# Fitting a minibinder to ribonuclease H

How does a small protein grip a surface where charged and oily groups sit side by side? This site on ribonuclease H, from the Rhizobium/Agrobacterium group, mixes arginines and glutamates with tryptophans and isoleucines. Covering nonpolar side chains is generally favourable, but stripping water from nearby charges is costly unless they find new partners.

All structures and outcomes here are computed predictions, not laboratory measurements.

Target sequence: MFDQLIIYADGSYDPATQTGGWAFVVYEAGQLIHSAHGNDAGLTNNTFEVLAVTNAIMWVDGHAQGRQVVVRTDSVHVVEGCRHWRAIWRGNGWKRINPNQRAWKRQIPDAELWKKLDGFLLRHPTIEIEWCKAHSGIEGNEMVDRMARAAGKTSPP

Starting binder: MTFEERAVRTFVESAEEYLRLRRENPVPGESPEEAARFLAHSLRRLYEEALETAREEEEEERRRQ

This is the structural model for those sequences.
Amino acid sequence: MFDQLIIYADGSYDPATQTGGWAFVVYEAGQLIHSAHGNDAGLTNNTFEVLAVTNAIMWVDGHAQGRQVVVRTDSVHVVEGCRHWRAIWRGNGWKRINPNQRAWKRQIPDAELWKKLDGFLLRHPTIEIEWCKAHSGIEGNEMVDRMARAAGKTSPP
Amino acid sequence: MTFEERAVRTFVESAEEYLRLRRENPVPGESPEEAARFLAHSLRRLYEEALETAREEEEEERRRQ
Repeated sequence: MFDQLIIYADGSYDPATQTGGWAFVVYEAGQLIHSAHGNDAGLTNNTFEVLAVTNAIMWVDGHAQGRQVVVRTDSVHVVEGCRHWRAIWRGNGWKRINPNQRAWKRQIPDAELWKKLDGFLLRHPTIEIEWCKAHSGIEGNEMVDRMARAAGKTSPP
Repeated sequence: MTFEERAVRTFVESAEEYLRLRRENPVPGESPEEAARFLAHSLRRLYEEALETAREEEEEERRRQ
């Protein structure tokens, strides 16, 4: 009945300044209908890639429930985490798989962020997460790449 | 035990645990082709973590000596 939503999400991280940004844009029938961005400091590149998708899914949860949604990212880390690893991580208490476990097991990197994203994805099982090639002329991906880099340059206070 | 032996031992044990966890926590809707595609990357991730564990164990052992 309604056109599906196509969302592009991307993160950017500059290890020299230890700053990063994230962005997403939402398309409906080829028209940009929403965009968002943010920044943070002292995190890794993968953190911002996950932040971008997490914020996109949060927007879907609040504004587009019941819609058919495809989220596109150029992050293999995010795609594999969302499509494969989160079920395994959840079953292992969000800990690294380690045969020499201690009483307190080491959590995966960005565990709290992954828990949050997982919760939203469980609420929306029909959202598809797809990989798209970076820097290949895909307009939405190039737009969020620029937005994420720009957002990262405005460092949090 | 050598660093390489620690790393390989840790990797094998981690891979066995990964397979157990995967059986207990199936990925909804994952096709056989998709599962195969993730397998190589998953094993690489586990091996990289095993290397890190082996380094940590080797360093801990040195501190005891």

The 65-residue binder meets the target with two helices and their connecting loop. Every residue mentioned with a number above 65 is the target's. Each variant is built from, and compared with, the best design so far, called the template.

## F to Y at position 38

Binder F38, in helix 2, rests against target E80, R83 and H84. Is complex formation predicted to be favoured or disfavoured by tyrosine here?

Result: Neither, so the template stays. Y38 keeps those neighbours and adds a hydrogen bond to R83, which may only repay the cost of dehydrating its hydroxyl.

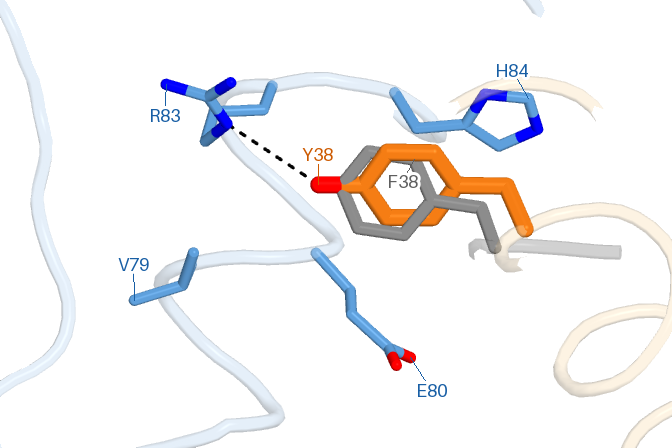
F to Y at position 38, with the old side chain gray, the new one orange, and target V79, E80, R83 and H84 blue. Only one of the repeated predictions is pictured each time, with dashes for its possible hydrogen bonds; only those that persist from model to model count as bonds in the text.

## E to L at position 49

E49, in helix 2, grazes target R96 and I97. Consider leucine: is it expected to raise, lower or preserve binding?

Result: Lower it. L49 lies against R96, and E60 gains a salt bridge to R102. An acid probably suits the positive R96 better than a hydrocarbon does.

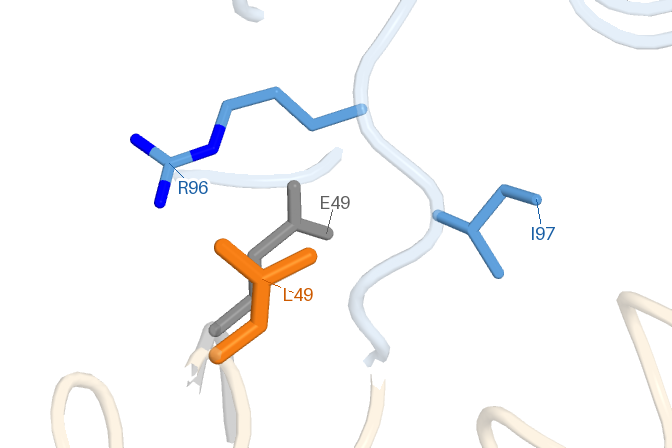
E to L at position 49, with target R96 and I97.

## R to H at position 9 and R to S at position 45

R9, in helix 1, brushes target N100, while R45, in helix 2, lies against W85 and W89. Is this variant likely to gain or lose affinity?

Result: Likely to lose it. Neither new residue holds a lasting contact. Uncovering the tryptophans is a plausible cause, though the two mutations are not separated.

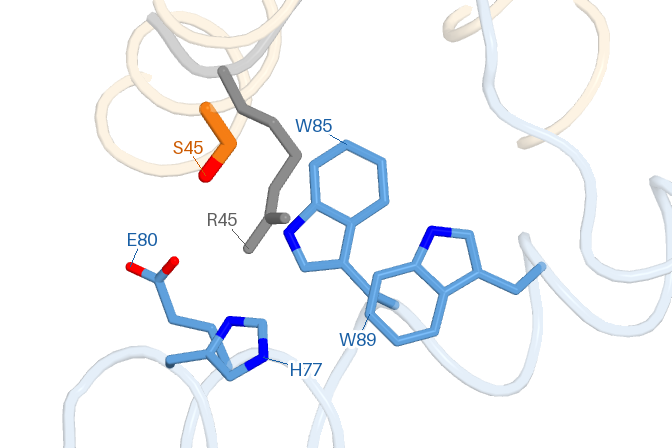
R to S at position 45, with target H77, E80, W85 and W89.

## S to F at position 42

S42, in helix 2, touches target W85 and hydrogen-bonds to it. What is the net effect of phenylalanine on predicted binding?

Result: A net loss. F42 contacts W85 and I97 but cannot make the hydrogen bond, suggesting that a small polar group fits better here.

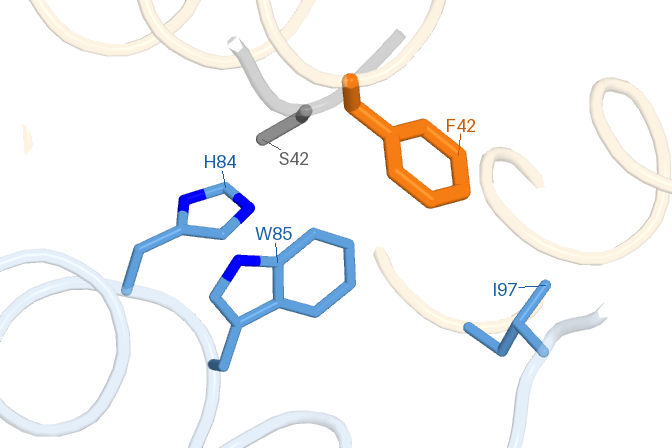
S to F at position 42, with target H84, W85 and I97.

## Y to M at position 18 and E to D at position 34

Y18, in helix 1, hydrogen-bonds to target H84 and touches W85, I88 and I97. E34, in helix 2, forms a salt bridge with R83. Do these mutations improve complementarity?

Result: No, predicted binding worsens. D34 keeps the bridge, but M18 retains only W85 and I97. Losing tyrosine's ring and hydroxyl may be responsible, although D34 could contribute.

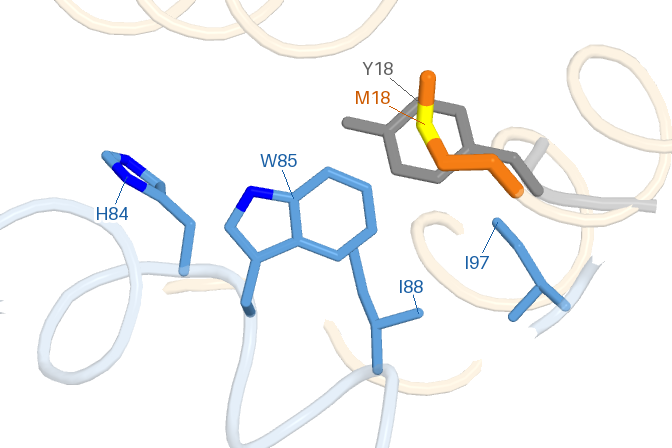
Y to M at position 18, with target H84, W85, I88 and I97.

## Y to W at position 47 and T to D at position 53

In helix 2, Y47 has no persistent target contact and T53 skims target N98 and N100. Is this variant predicted to bind better than, worse than or the same as the template?

Result: Better, and both mutations carry forward. D53 settles against N100, while W47 also lacks a steady partner. Elsewhere, E30 gains a salt bridge to R83 and R37 reaches W131. An acid may suit the arginine-rich target loop, but neither mutation can be credited alone.

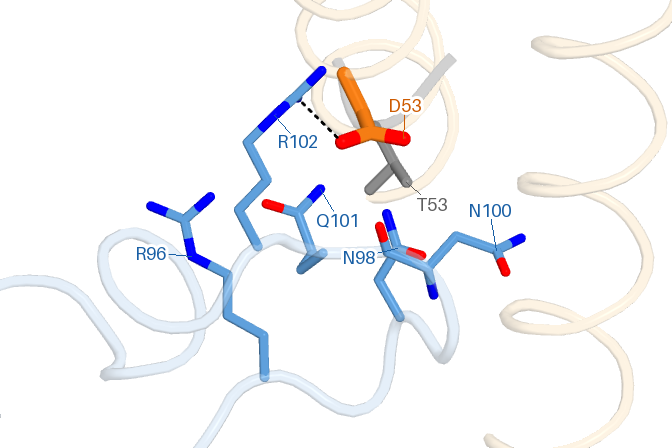
T to D at position 53, with target R96, N98, N100 and R102.

## R to Y at position 45

In this template, R45 leans on target W85. Is complex formation predicted to be favoured or disfavoured by tyrosine?

Result: Disfavoured. Y45 leaves W85 and only brushes R96 and P109. Arginine's long, flexible chain probably reaches the tryptophan in a way that neither tyrosine nor serine can.

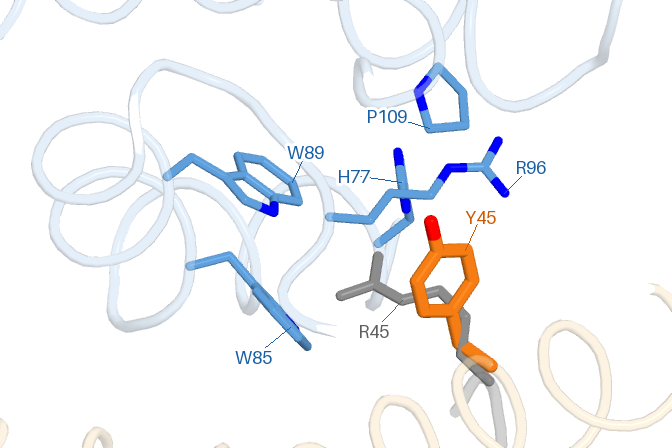
R to Y at position 45, with target W85, W89, R96 and P109.

## L to Y at position 39 and E to N at position 52

In helix 2, L39 grazes target E80 and E52 forms a salt bridge with K105. Are these mutations expected to raise, lower or preserve binding?

Result: Lower it sharply. Neither new residue engages the target steadily, and E30 loses its bridge to R83. Added bulk at 39, lost contact at 52, or both may unsettle the fit.

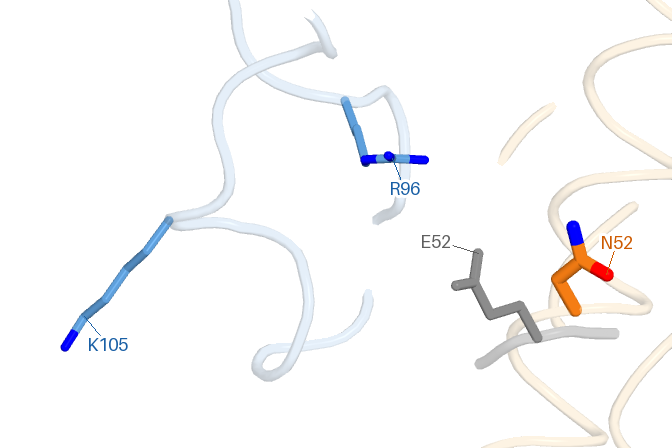
E to N at position 52, with target R96 and K105.

## V to Y at position 27

V27, in the binder's loop, touches target R83 and H84. Is the tyrosine variant likely to gain or lose affinity?

Result: Likely to gain it, and this becomes the template. Y27 keeps R83 and hydrogen-bonds to the backbone of I129. Its longer reach may encourage a different seating, since Y18 now bonds to E80 and F38 lies against W131.

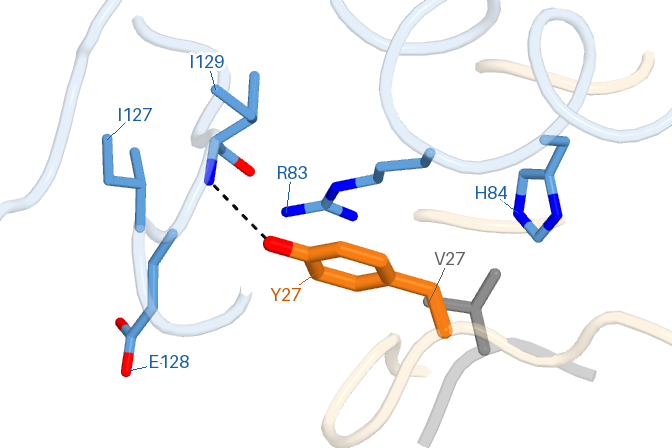
V to Y at position 27, with target R83, H84 and I129.

## E to L at position 17

E17, in helix 1, rests on target I97. What is the net effect of leucine on predicted binding?

Result: A net loss. L17 still touches I97, while R45 loses W89. Two nonpolar side chains look well matched, so the local contacts do not explain this outcome.

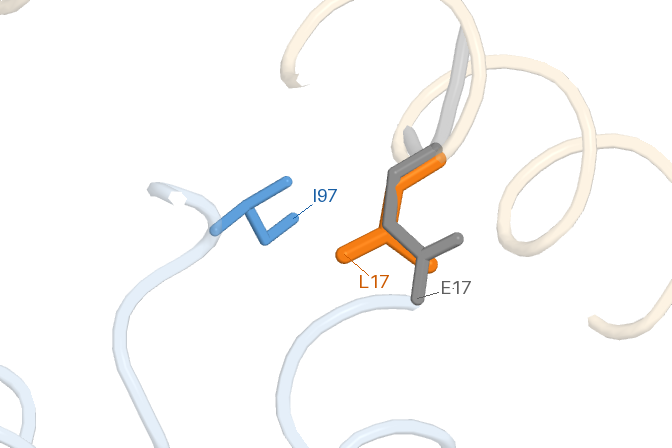
E to L at position 17, with target I97 and the old binder overlaid on the new pose.

## H to R at position 41

H41, in helix 2, sits against target V76 and H77. Does arginine improve complementarity?

Result: No, predicted binding worsens greatly. R41 forms a salt bridge with E80, but Y18 and R22 lose their bonds to that acid, and Y27 loses its bond to I129. The new charge pair appears to displace a better network.

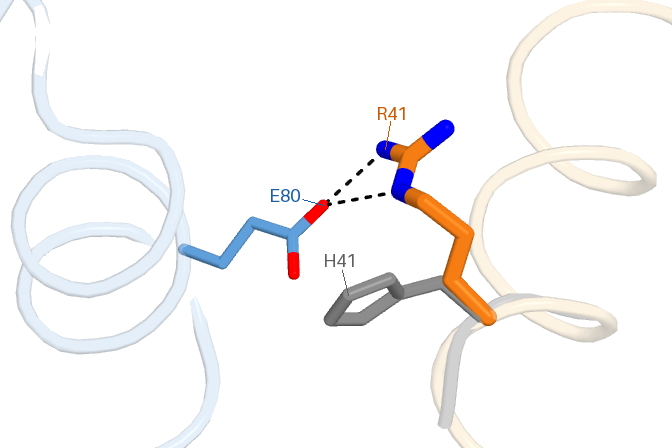
H to R at position 41, with target E80 and the old binder overlaid on the new pose.

## Y to M at position 18 and S to K at position 42

Y18 hydrogen-bonds to target E80 and touches W85 and I88, while S42 bonds to both E80 and W85. Is this variant's predicted binding better, worse or the same?

Result: Far worse. Both new residues touch W85, but those hydrogen bonds vanish, as does Y27's to I129. Lost polar contacts and crowding by lysine may both contribute.

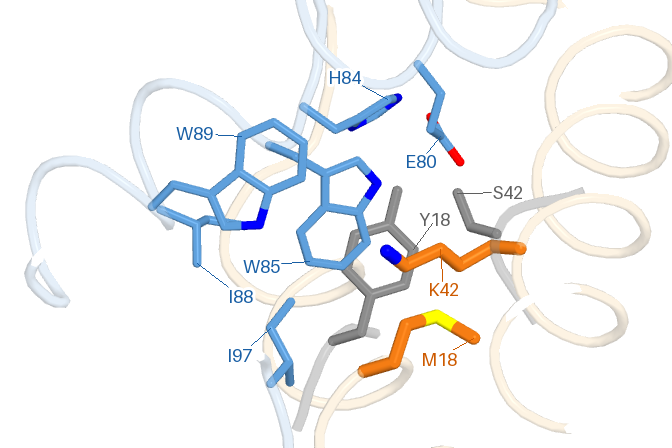
Y to M at position 18 and S to K at position 42, with target E80, W85 and I88.

## E to D at positions 34 and 49

E34 and E49 form salt bridges with target R83 and R96, respectively. Is complex formation predicted to be favoured or disfavoured by shortening both?

Result: Disfavoured. D49 keeps its bridge, but D34 hardly reaches R83. Length may matter in this seating, although D34 made the bridge earlier and neither mutation is tested alone.

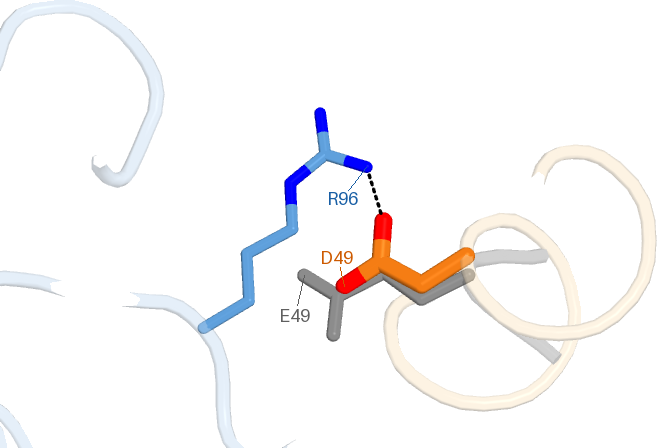
E to D at position 49, with target R96.

## E to A at position 57

E57, late in helix 2, has only a glancing contact with target N100. Consider alanine: is it expected to raise, lower or preserve binding?

Result: Preserve it, and the template stays. A57 merely brushes R102, so this position seems to contribute little.

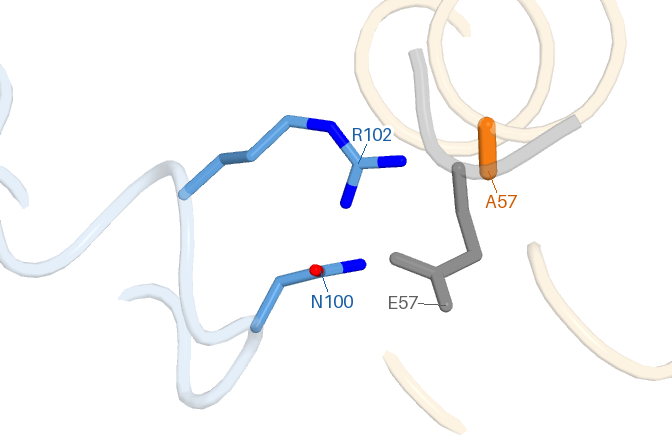
E to A at position 57, with target N100 and R102.

## Y to S at position 18

Y18 links target E80, through its hydrogen bond, with nonpolar W85 and I88. Is the serine variant likely to gain or lose affinity?

Result: Likely to lose a great deal. S18 retains only W85, and the bonds from Y27 to I129 and E34 to R83 disappear. A hydroxyl apparently cannot do this job without the ring's reach and surface.

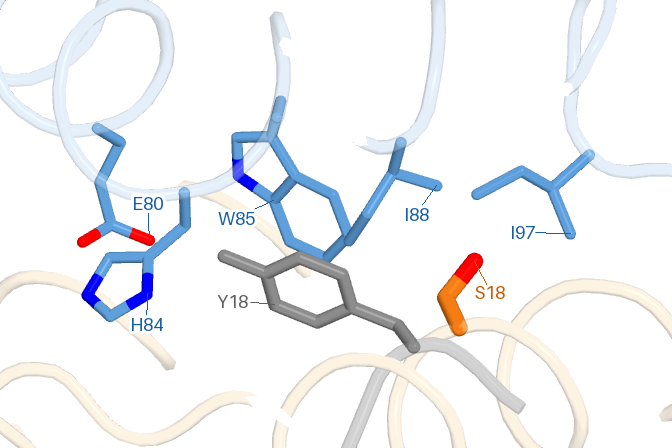
Y to S at position 18, with target E80, W85 and I88.

## F to V at position 38 and E to N at position 57

F38 nestles among target V76, V79, E80 and W131, while E57 skims N100. What is the net effect of these mutations on predicted binding?

Result: A net loss. N57 gains a hydrogen bond to R102, but V38 no longer reaches W131. Since position 57 tolerates alanine, the missing ring is the likelier cause.

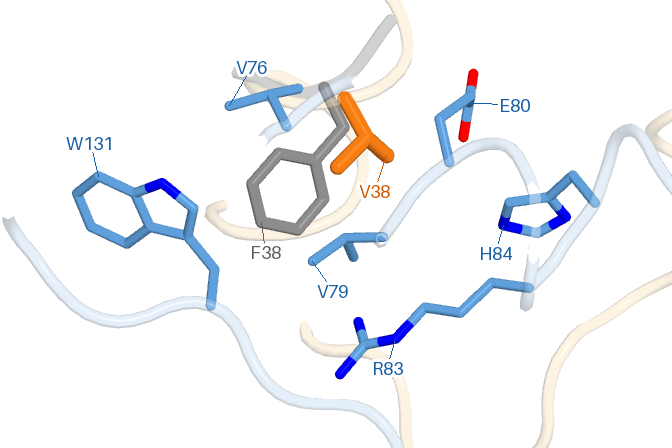
F to V at position 38, with target V76, V79, E80 and W131.

## N to L at position 25 and E to W at position 52

The backbone of loop residue N25 hydrogen-bonds to target H84, and E52 pairs with R96 and R106. Do these mutations improve complementarity?

Result: No, predicted binding is about unchanged, and neither is kept. L25 retains the backbone bond and adds A87 and I88, while W52 rests on R106 without salt bridges. Gains and losses may cancel.

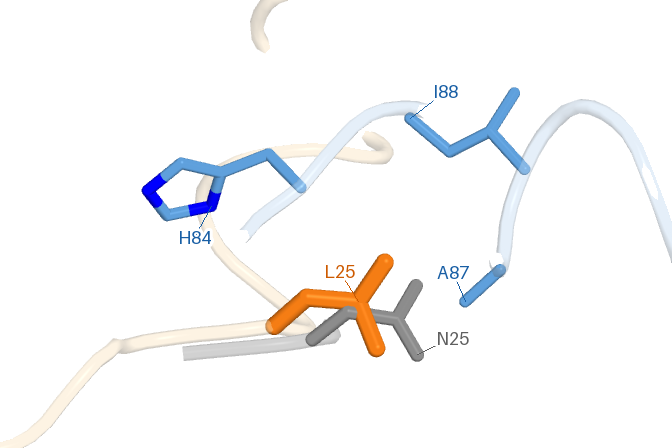
N to L at position 25, with target H84, A87 and I88.

## F to I at position 38 and E to D at position 60

F38 contacts target V76, V79, E80 and W131, and E60, near the end of helix 2, pairs with R102. Is this variant's predicted binding better, worse or the same?

Result: Far worse. D60 keeps the salt bridge, but I38 touches only E80 and H84, and Y18 and R22 lose their bonds to E80. As with valine, a branched side chain seems a poor substitute for the ring, though D60 may share the blame.

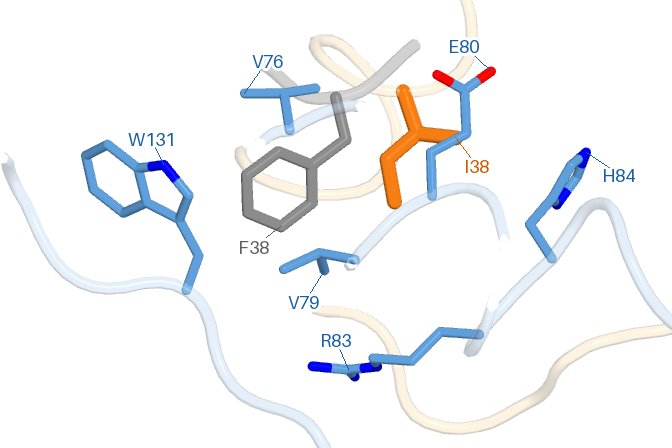
F to I at position 38, with target V76, V79, E80, H84 and W131.

## L to F at position 21

L21, in helix 1, touches target I88. Is complex formation predicted to be favoured or disfavoured by phenylalanine?

Result: Favoured, and the mutation is kept. F21 spreads across H84, A87 and I88. The broader coverage probably outweighs the hydrogen bonds lost from E30 to H84 and from S42 to E80.

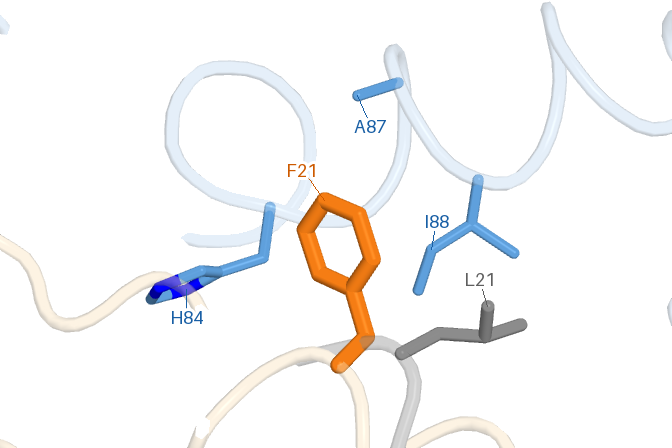
L to F at position 21, with target H84, A87 and I88.

## What this target asks of a binder

The best design is predicted to bind far better than the start. It carries L to F at position 21, V to Y at position 27, Y to W at position 47 and T to D at position 53.

Final binder: MTFEERAVRTFVESAEEYLRFRRENPYPGESPEEAARFLAHSLRRLWEEALEDAREEEEEERRRQ

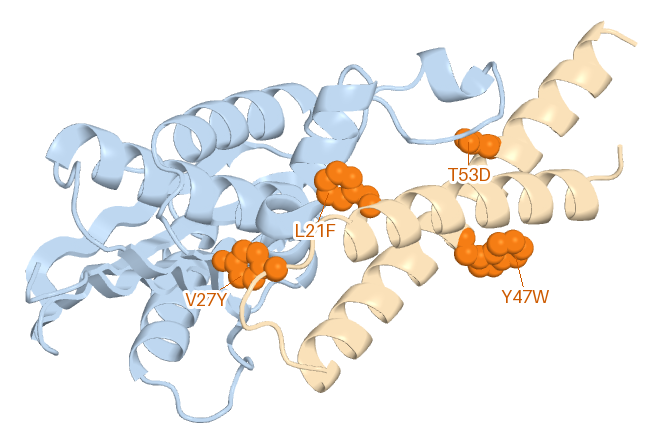
The final complex, with the target pale blue, the binder pale orange and the side chains that differ from the start as orange spheres.

The predictions favour aromatic side chains against the target's helical face: Y18 on E80 and W85, F21 over H84, A87 and I88, Y27 beside R83, and F38 against V76, V79 and W131. Around target W85, they favour a small hydrogen-bonding residue at 42 and a long, flexible one at 45.

Further along helix 2, binder acids face the target's basic loop. E52, D53 and E56 pair with R96 or R106, and E60 with R102, though their individual worth is not isolated. Position 57 tolerates alanine.

The predictions argue against removing the rings at 18 and 38, adding bulk at 42, or replacing the acids at 17 and 49 with leucine. They also disfavour arginine at 41, where a new salt bridge appears to cost the binder its existing hold on target E80.